A tryptophan, set on a helix beside a glutamate, is the landmark of the surface we are looking at. It belongs to our target, a cryptochrome/DNA photolyase FAD-binding domain-containing protein from diatoms (Bacillariophyta).

The target sequence is: MGKETFARDGPVVVASRKKIKQKSNNNSHRKNPSEWKSIAQHSETFARWATGQTGFPLVDAAMKELVQTGFCSNRVRQNVASFLSKDLRLDWRAGAEWFQICLADHCVAANYGNWSYFAGTGNDPKNRHFRTISQAMRYDPDGTYVRKWLPALQAQPPPNDDVQACFRPWDYNIEPWPVPMVDVSTQYSWTDMQELENHQQ

We start from this 78-residue minibinder: DILAYVLRELGEEDLDVDNTSDIQGVTPEQLRRFLFYMDVLIPGGNIVEFFEGMNPKRRKRYLRLFARAMKQRAAEAQ

Computed backbone of the complex, before any changes:
């Protein structure tokens, strides 16, 4: 329940601080955390994800592409859905709803089925948690995709000897840049985190 | 000023948002949430910059969603 002030009241009668109760489904076999945050109480958090302002380049590029074109590849869908549901711990149905609004070729069953699976509410025994910095390093190795969709990164290219610095903009004083919404260390795979720690010694 | 932008950019036939073939399946609750997210999306109120960078078909879709949501909000305020 623990609620934060909304950034603003929505078009519904939702007061800025007043809200909102927990439901009966505390220990669902759907593998939701019992405390998935309510969109009504965490609307600014959701809006930053929906508009590509999380501070993490791969997520932000994917969400900007989705909004601007209606396209989102299956690979990046997995990544942004994992970030919403597992890192921001928001109700995945809000993510599916935003995709329904934005997708140029929306199919209701496919979209909501994919979102349920990516959020780990289905019978996915792997329950994969995609680490967005490591994912970017693997699937956008030259930073071409994130620079295409993020003007601040396009305007300030990375050093020639570290092309992947574009995935860590907070280290390079890029302005303006959204403050990362979660601890950046959580967004590396274990192997990549070990590499980062060795360089910081 | 978003309403003025919508009225300027959509023709009369496009303002008929009860004809929802291009926005089919969007529920009243989704429309209320859409207005809320769009306010957060466009901090400082520069709606023109947000929409002018889009493909015209995408812009028309979002503007029609806005128009439908505003019509619904006005009806609910009655």
């Amino acid at each position: 329940m623990g609620k934060e002030t909304f950034a603003r009241d929505g078009p519904v009668v939702v007061a800025s601080r007043k809200k909102i109760k927990q439901k009966s489904n505390n220990n669902s076999h759907r593998k939701n955390p019992s405390e998935w945050k309510s969109i009504a109480q965490h609307s600014e958090t959701f809006a930053r994800w929906a508009t590509g302002q999380t501070g993490f380049p791969l997520v932000d590029a994917a969400m900007k592409e989705l909004v601007q074109t209606g396209f989102c590849s299956n690979r990046v869908r997995q990544n942004v859905a994992s970030f919403l549901s597992k890192d921001l711990r928001l109700d995945w149905r809000a993510g599916a709803e935003w995709f329904q609004i934005c997708l140029a070729d929306h199919c209701v069953a496919a979209n909501y089925g994919n979102w349920s699976y990516f959020a780990g509410t289905g019978n996915d025994p792997k329950n994969r948690h995609f680490r967005t910095i490591s994912q970017a390093m693997r699937y956008d190795p030259d930073g071409t995709y994130v620079r295409k969709w993020l003007p601040a990164l396009q305007a300030q290219p990375p050093p020639n000897d570290d092309v992947q610095a574009c995935f860590r903009p907070w280290d390079y004083n890029i302005e303006p840049w959204p403050v990362p919404m979660v601890d950046v260390s959580t967004q590396y795979s274990w192997t990549d985190m070990q590499e980062l720690e060795n360089h910081q010694q | 000023d978003i309403l003025a932008y919508v009225l300027r950019e959509l023709g009369e036939e496009d303002l008929d948002v009860d004809n929802t073939s291009d926005i089919q399946g969007v529920t009243p609750e989704q429309l209320r949430r859409f207005l809320f997210y769009m306010d957060v999306l466009i901090p400082g109120g520069n709606i023109v910059e947000f929409f002018e960078g889009m493909n015209p078909k995408r812009r028309k879709r979002y503007l029609r969603l806005f128009a439908r949501a505003m019509k619904q909000r006005a009806a609910e305020a009655q």

All structures and outcomes here are computed predictions, plausible but unverified by experiment.

At the start, binder helix 2 lays Phe34, Tyr37 and Leu41 against the target and pairs Arg33 with target Glu97, while Arg58 and Tyr62 on helix 4 hydrogen-bond to the target's backbone. Each variant mutates the baseline, our best binder so far.

The p.Asn19Asp variant gains a great deal of predicted affinity. Neither side chain at this loop position steadily touches the target, so the cause is unclear. The binder does shift, bringing its Tyr37, Met38 and Asn46 against target Ile101, Trp98 and Ala47, respectively. We carry Asp19 forward.

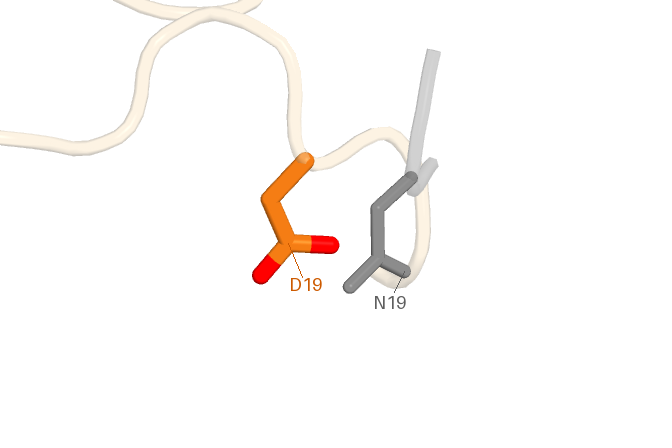
Here is p.Asn19Asp, old side chain gray and new orange, with no target residue (blue in close-ups) near enough to draw. Throughout, dashed lines are the polar contacts of just the one model drawn; only those that persist from model to model count as bonds in the text.

In our computational screen, p.Arg58Phe is predicted to weaken binding sharply. The arginine rests on target Thr69 and hydrogen-bonds to the backbone of Val67 and Cys102. A phenyl ring cannot donate those bonds, which may be why no reliable pose emerges.

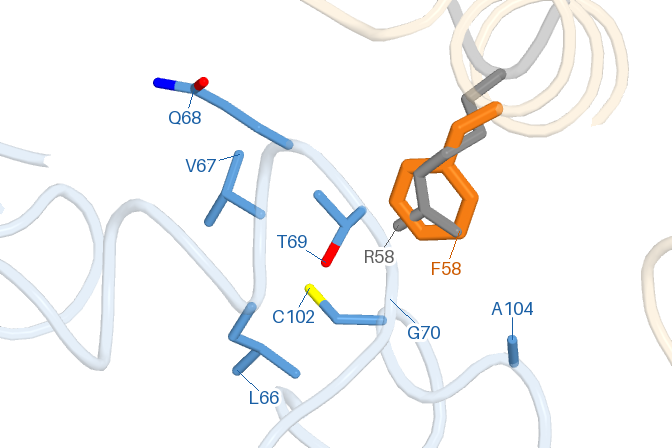
We see p.Arg58Phe beside target Val67, Thr69 and Cys102.

Once p.Arg33Gln, p.Phe34Tyr and p.Glu49Thr are made, the modelled interaction is badly undermined. In the baseline, Arg33 and Glu49 form salt bridges with target Glu97 and Lys64, and Phe34 covers target Ile101. Removing both charges could be costly, but the pose is uncertain and we cannot apportion blame.

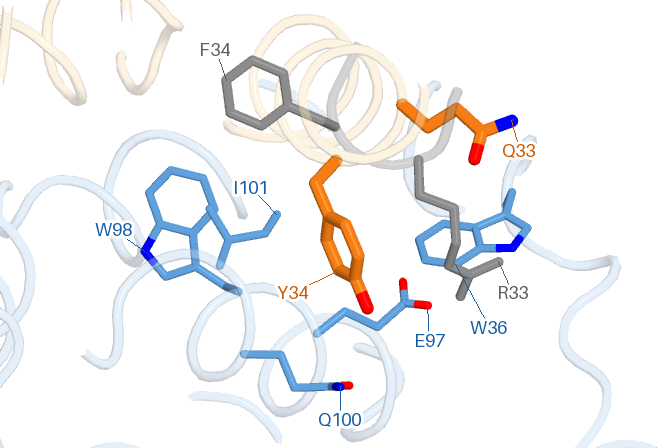
Mutations p.Arg33Gln and p.Phe34Tyr are overlaid near target Glu97 and Ile101.

Combining p.Tyr37Phe, p.Gly53Tyr and p.Tyr62Ser yields a binder expected to grip far less firmly than the baseline. The two original tyrosines hydrogen-bond to target Glu97 and the Ile101 backbone. Losing those bonds, or adding bulk in the loop near target Gln68, could explain why the binder finds no convincing placement.

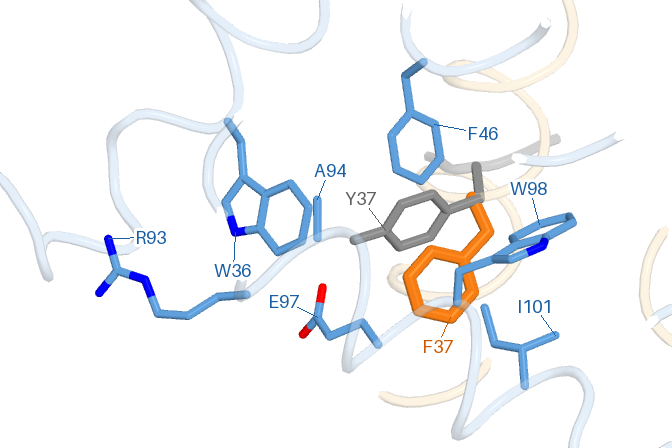
This overlay places p.Tyr37Phe among target Phe46, Glu97 and Trp98.

Within the binder, p.Tyr37Arg greatly decreases computed affinity. The tyrosine nestles among target Phe46, Ala94, Glu97, Trp98 and Ile101. Arginine still reaches that phenylalanine and forms a salt bridge with Glu97, but loses the rest as the binder moves. A charge pair seems a poor substitute for a well-surrounded ring.

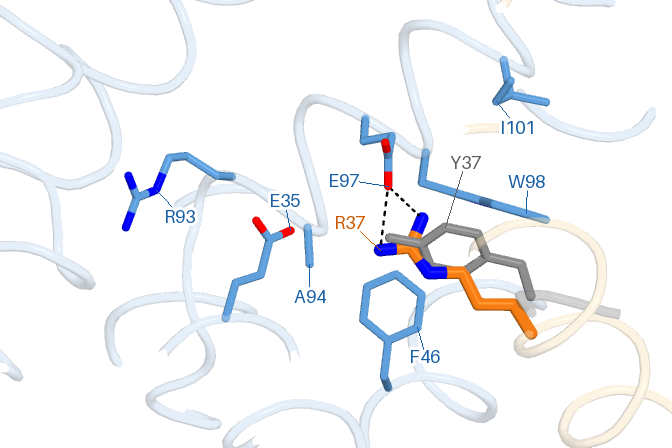
Target Phe46, Glu97 and Trp98 are shown around p.Tyr37Arg.

In this binder, p.Val26Asp with p.Phe36Glu strongly reduces predicted binding. Loop position 26 has no lasting contact either way, while Glu36 only grazes target Ile39, where the phenylalanine rested. Charge probably suits that spot poorly, and in the altered pose binder Met38 and Leu41 both leave target Trp98.

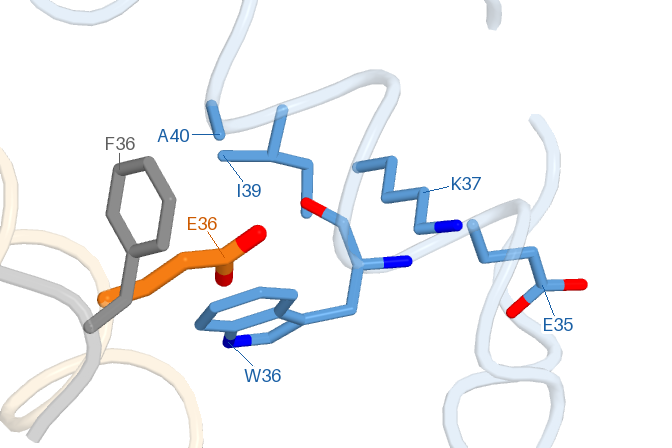
Here p.Phe36Glu appears with target Trp36, Ile39 and Ala40.

The variant with p.Phe36Ile and p.Tyr62Ile loses much of its predicted affinity. Binder Ile36 no longer holds target Ile39, and Ile62 touches target Ile101 without the tyrosine's hydrogen bond. Staying hydrophobic is apparently not enough for at least one of these positions.

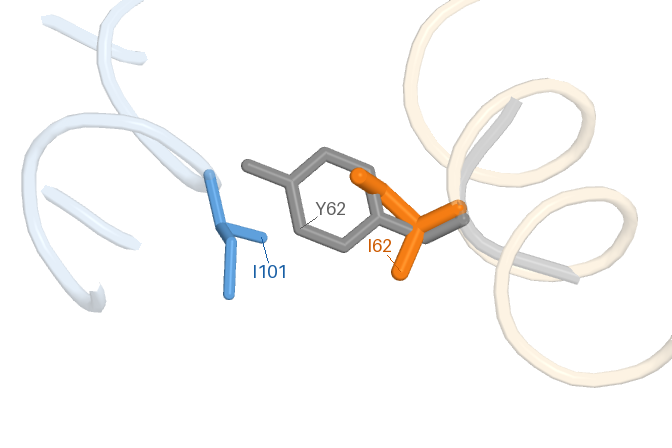
We see p.Tyr62Ile next to target Ile101.

Our calculations predict that p.Arg33His with p.Gly53Lys weakens binding severely. Histidine, shorter and mostly neutral, is unlikely to preserve the salt bridge to target Glu97, and lysine replaces a flexible loop glycine near target Gln68. With no trustworthy pose, either could contribute.

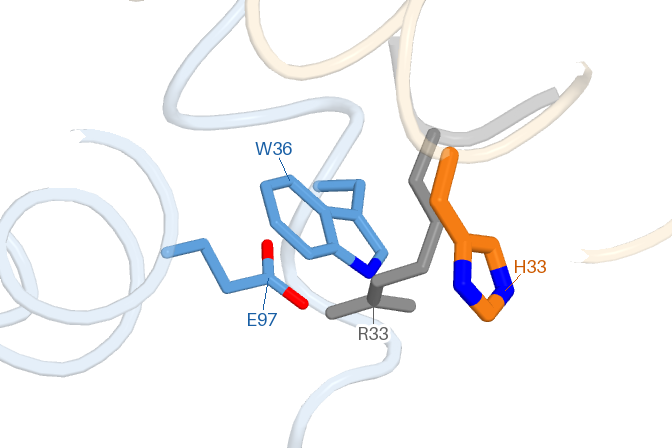
Mutation p.Arg33His is overlaid beside target Trp36 and Glu97.

With p.Phe36Tyr, p.Leu41Asn and p.Arg58Asp in place, the computed interaction is deeply undermined. No clear pose remains, so we reason from the baseline. Polar asparagine replaces a leucine lying against target Ala47 and Trp98, and aspartate would offer negative charge to backbone carbonyls that need donors.

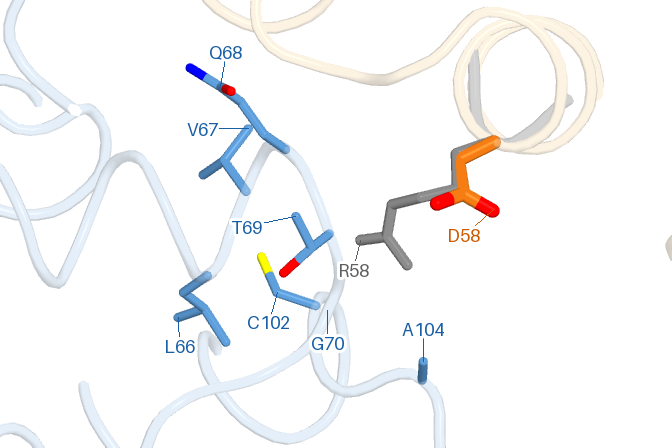
This overlay shows p.Arg58Asp with target Val67, Thr69 and Cys102.

Together, p.Glu49Leu, p.Asn55Gly and p.Tyr62Ile yield a binder predicted to hold on much less firmly. Position 49, on helix 3, gives up target Gln53 and the Lys64 salt bridge, and position 62 loses its hydrogen bond. These seem likelier causes than loop position 55, which skims target Gln68 either way.

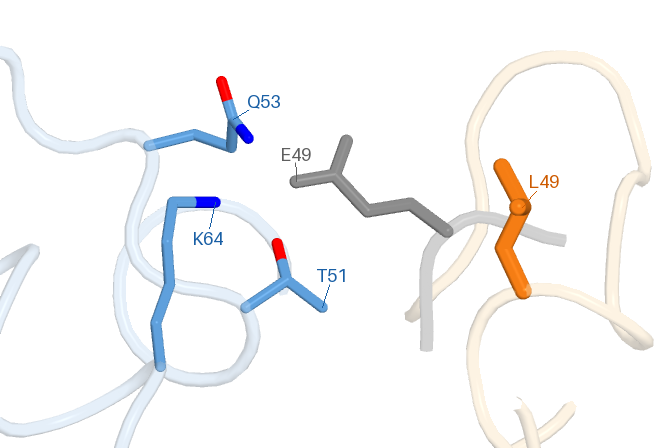
Here p.Glu49Leu is drawn with target Thr51, Gln53 and Lys64.

The p.Leu41Phe change decreases modelled affinity steeply. Leucine fits against target Ala47 and Trp98, whereas the phenylalanine variant cannot be placed with confidence. Both residues are hydrophobic, so the likely problem is a rigid ring too large for the space.

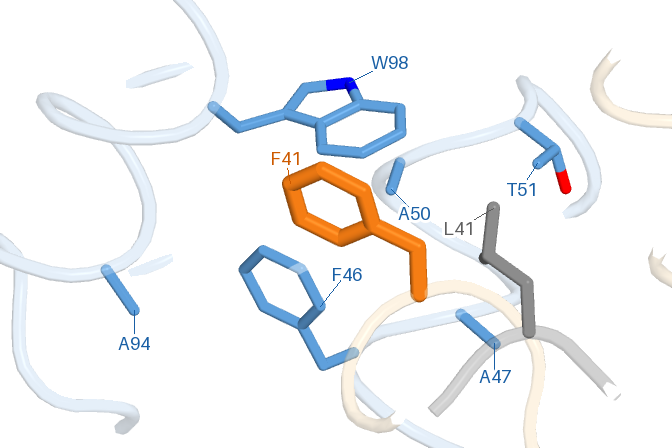
Mutation p.Leu41Phe is overlaid among target Ala47, Thr51 and Trp98.

Pairing p.Met54Gly with p.Arg58Gln greatly reduces expected binding. Glycine removes the loop methionine's contact with target Val67. Glutamine keeps the backbone bond to target Cys102 but drops the one to Val67. The binder resettles with new hydrogen bonds elsewhere, which apparently do not compensate.

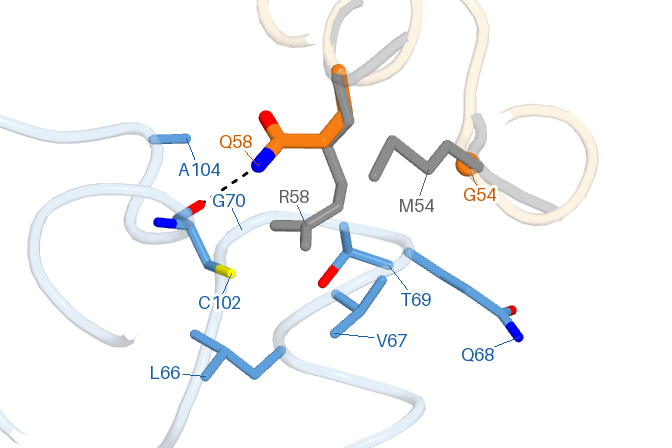
We see p.Met54Gly and p.Arg58Gln near target Val67, Gln68 and Cys102.

The p.Arg33His variant, now on its own, loses predicted affinity. A hydrogen bond replaces the salt bridge to target Glu97, and a change of pose takes binder Met38 off target Trp98. The loss is milder than with Lys53 alongside, suggesting that the lysine adds its own cost.

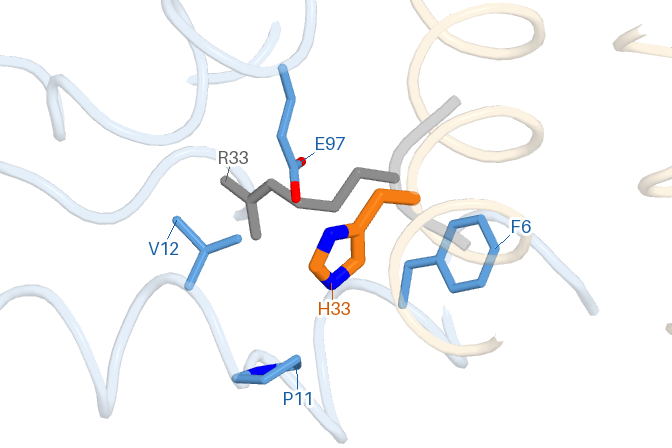
Here p.Arg33His appears with target Pro11 and Glu97.

In our screen, p.Asp14Gly with p.Pro43Glu is predicted to strengthen binding. Loop position 14 makes no steady contact. On helix 2, Glu43 settles against target Ser43, where proline only brushed target Glu44. Binder Leu41 and Asn46 gain packing against target Thr51, and Arg58 adds a backbone bond to target Leu66, though Asn46 loses its bond to target Gln53. Removing proline may relax the helix, but neither mutation is tested alone. Both join the baseline.

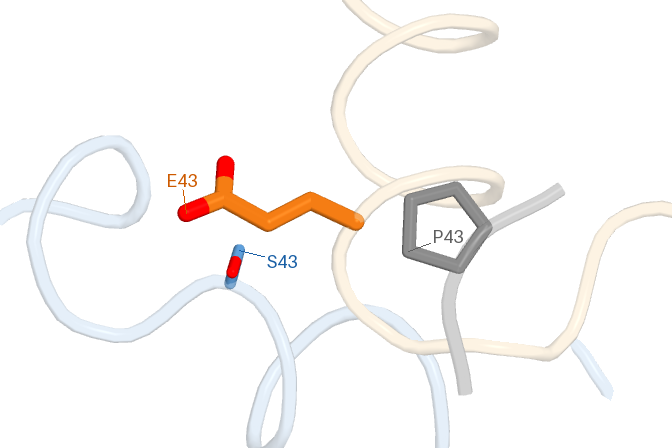
Mutation p.Pro43Glu is shown beside target Ser43.

Once we add p.Asn46Tyr, p.Arg58Trp and p.Tyr62Trp, the predicted interaction is undermined. The rings do find surfaces, with binder Trp62 meeting target Trp98, Ile101 and Cys102. But the pose changes, and hydrogen bonds to target Thr51, Leu66, Ile101 and Cys102 disappear, perhaps costing more than the packing repays.

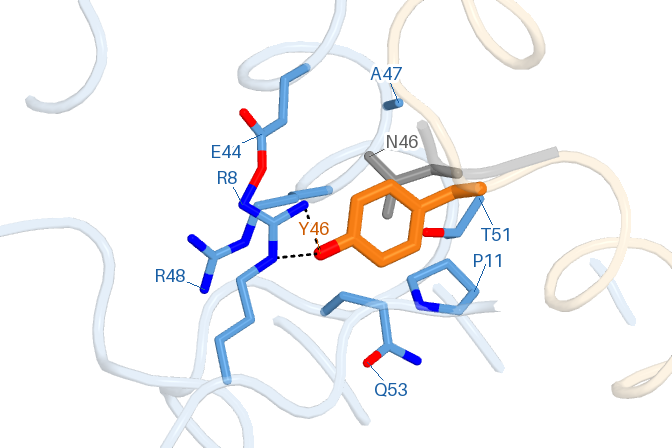
We see p.Asn46Tyr with target Ala47, Arg48 and Gln53.

Introducing p.Glu43Tyr and p.Met54Lys yields a binder modelled to grip far less firmly. Its placement is unresolved. Lysine would put charge where methionine meets hydrophobic target Val67, and tyrosine might crowd target Ser43.

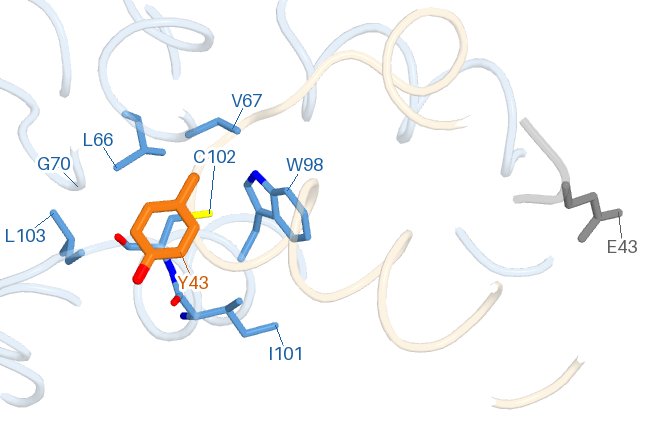
This overlay of p.Glu43Tyr includes target Val67, Trp98 and Ile101.

Within the binder, p.Arg8Lys, p.Val17Leu and p.Asn46Phe increase computed affinity. The first two, in helix 1 and a loop, have no stable target contact. On helix 3, Phe46 gives up asparagine's hydrogen bond but spreads across target Ala47, Arg48, Thr51 and Gln53. That broader cover is a plausible cause, though not an isolated one. We keep all three.

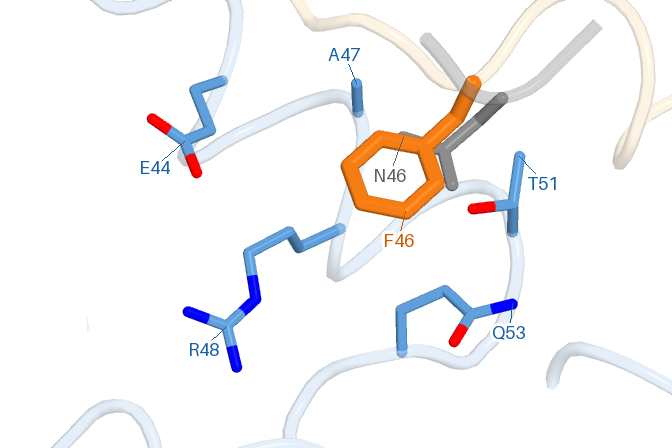
Here p.Asn46Phe appears with target Ala47, Arg48, Thr51 and Gln53.

In this binder, p.Phe46Trp with p.Tyr62Leu reduces predicted binding. Tryptophan reaches the same target residues as phenylalanine, while leucine loses the backbone bond to target Ile101 and scarcely meets it. Binder Leu41 also slips off target Thr51. Either the extra bulk or the missing hydroxyl could be responsible.

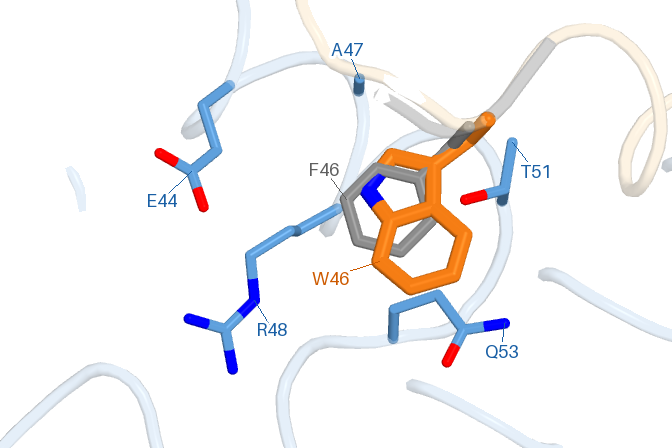
Target Ala47, Arg48, Thr51 and Gln53 are drawn around p.Phe46Trp.

Our best design therefore carries p.Arg8Lys, p.Asp14Gly, p.Val17Leu, p.Asn19Asp, p.Pro43Glu and p.Asn46Phe. Its interface is confidently modelled, and it is predicted to bind far better than the starting design.

Its sequence is: DILAYVLKELGEEGLDLDDTSDIQGVTPEQLRRFLFYMDVLIEGGFIVEFFEGMNPKRRKRYLRLFARAMKQRAAEAQ

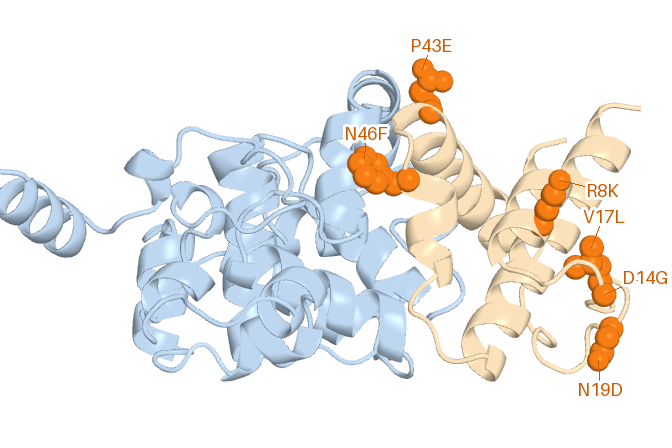
The final complex shows the target in pale blue and the binder in pale orange, with mutated side chains as orange spheres.

So what does this target want? On binder helix 2, the predictions favor a tyrosine at 37, packed beside target Trp98 and bonded to Glu97, with a positive Arg33 pairing with that same glutamate. They favor a leucine-sized side chain at 41, and the best design completes the hydrophobic face with Phe34, Phe36, Met38, Val40, Phe50 and Met54.

On helix 4, they favor donors for the target's backbone: Arg58 and, on less direct evidence, Tyr62. Binder Glu43 and Phe46 come with predicted gains, though only in combinations, and Asp19 shows that a loop residue outside the interface can matter.

The predictions argue against enlarging binder position 41, removing the charge at 33, putting charges on hydrophobic contacts, and trading backbone hydrogen bonds for aromatic bulk.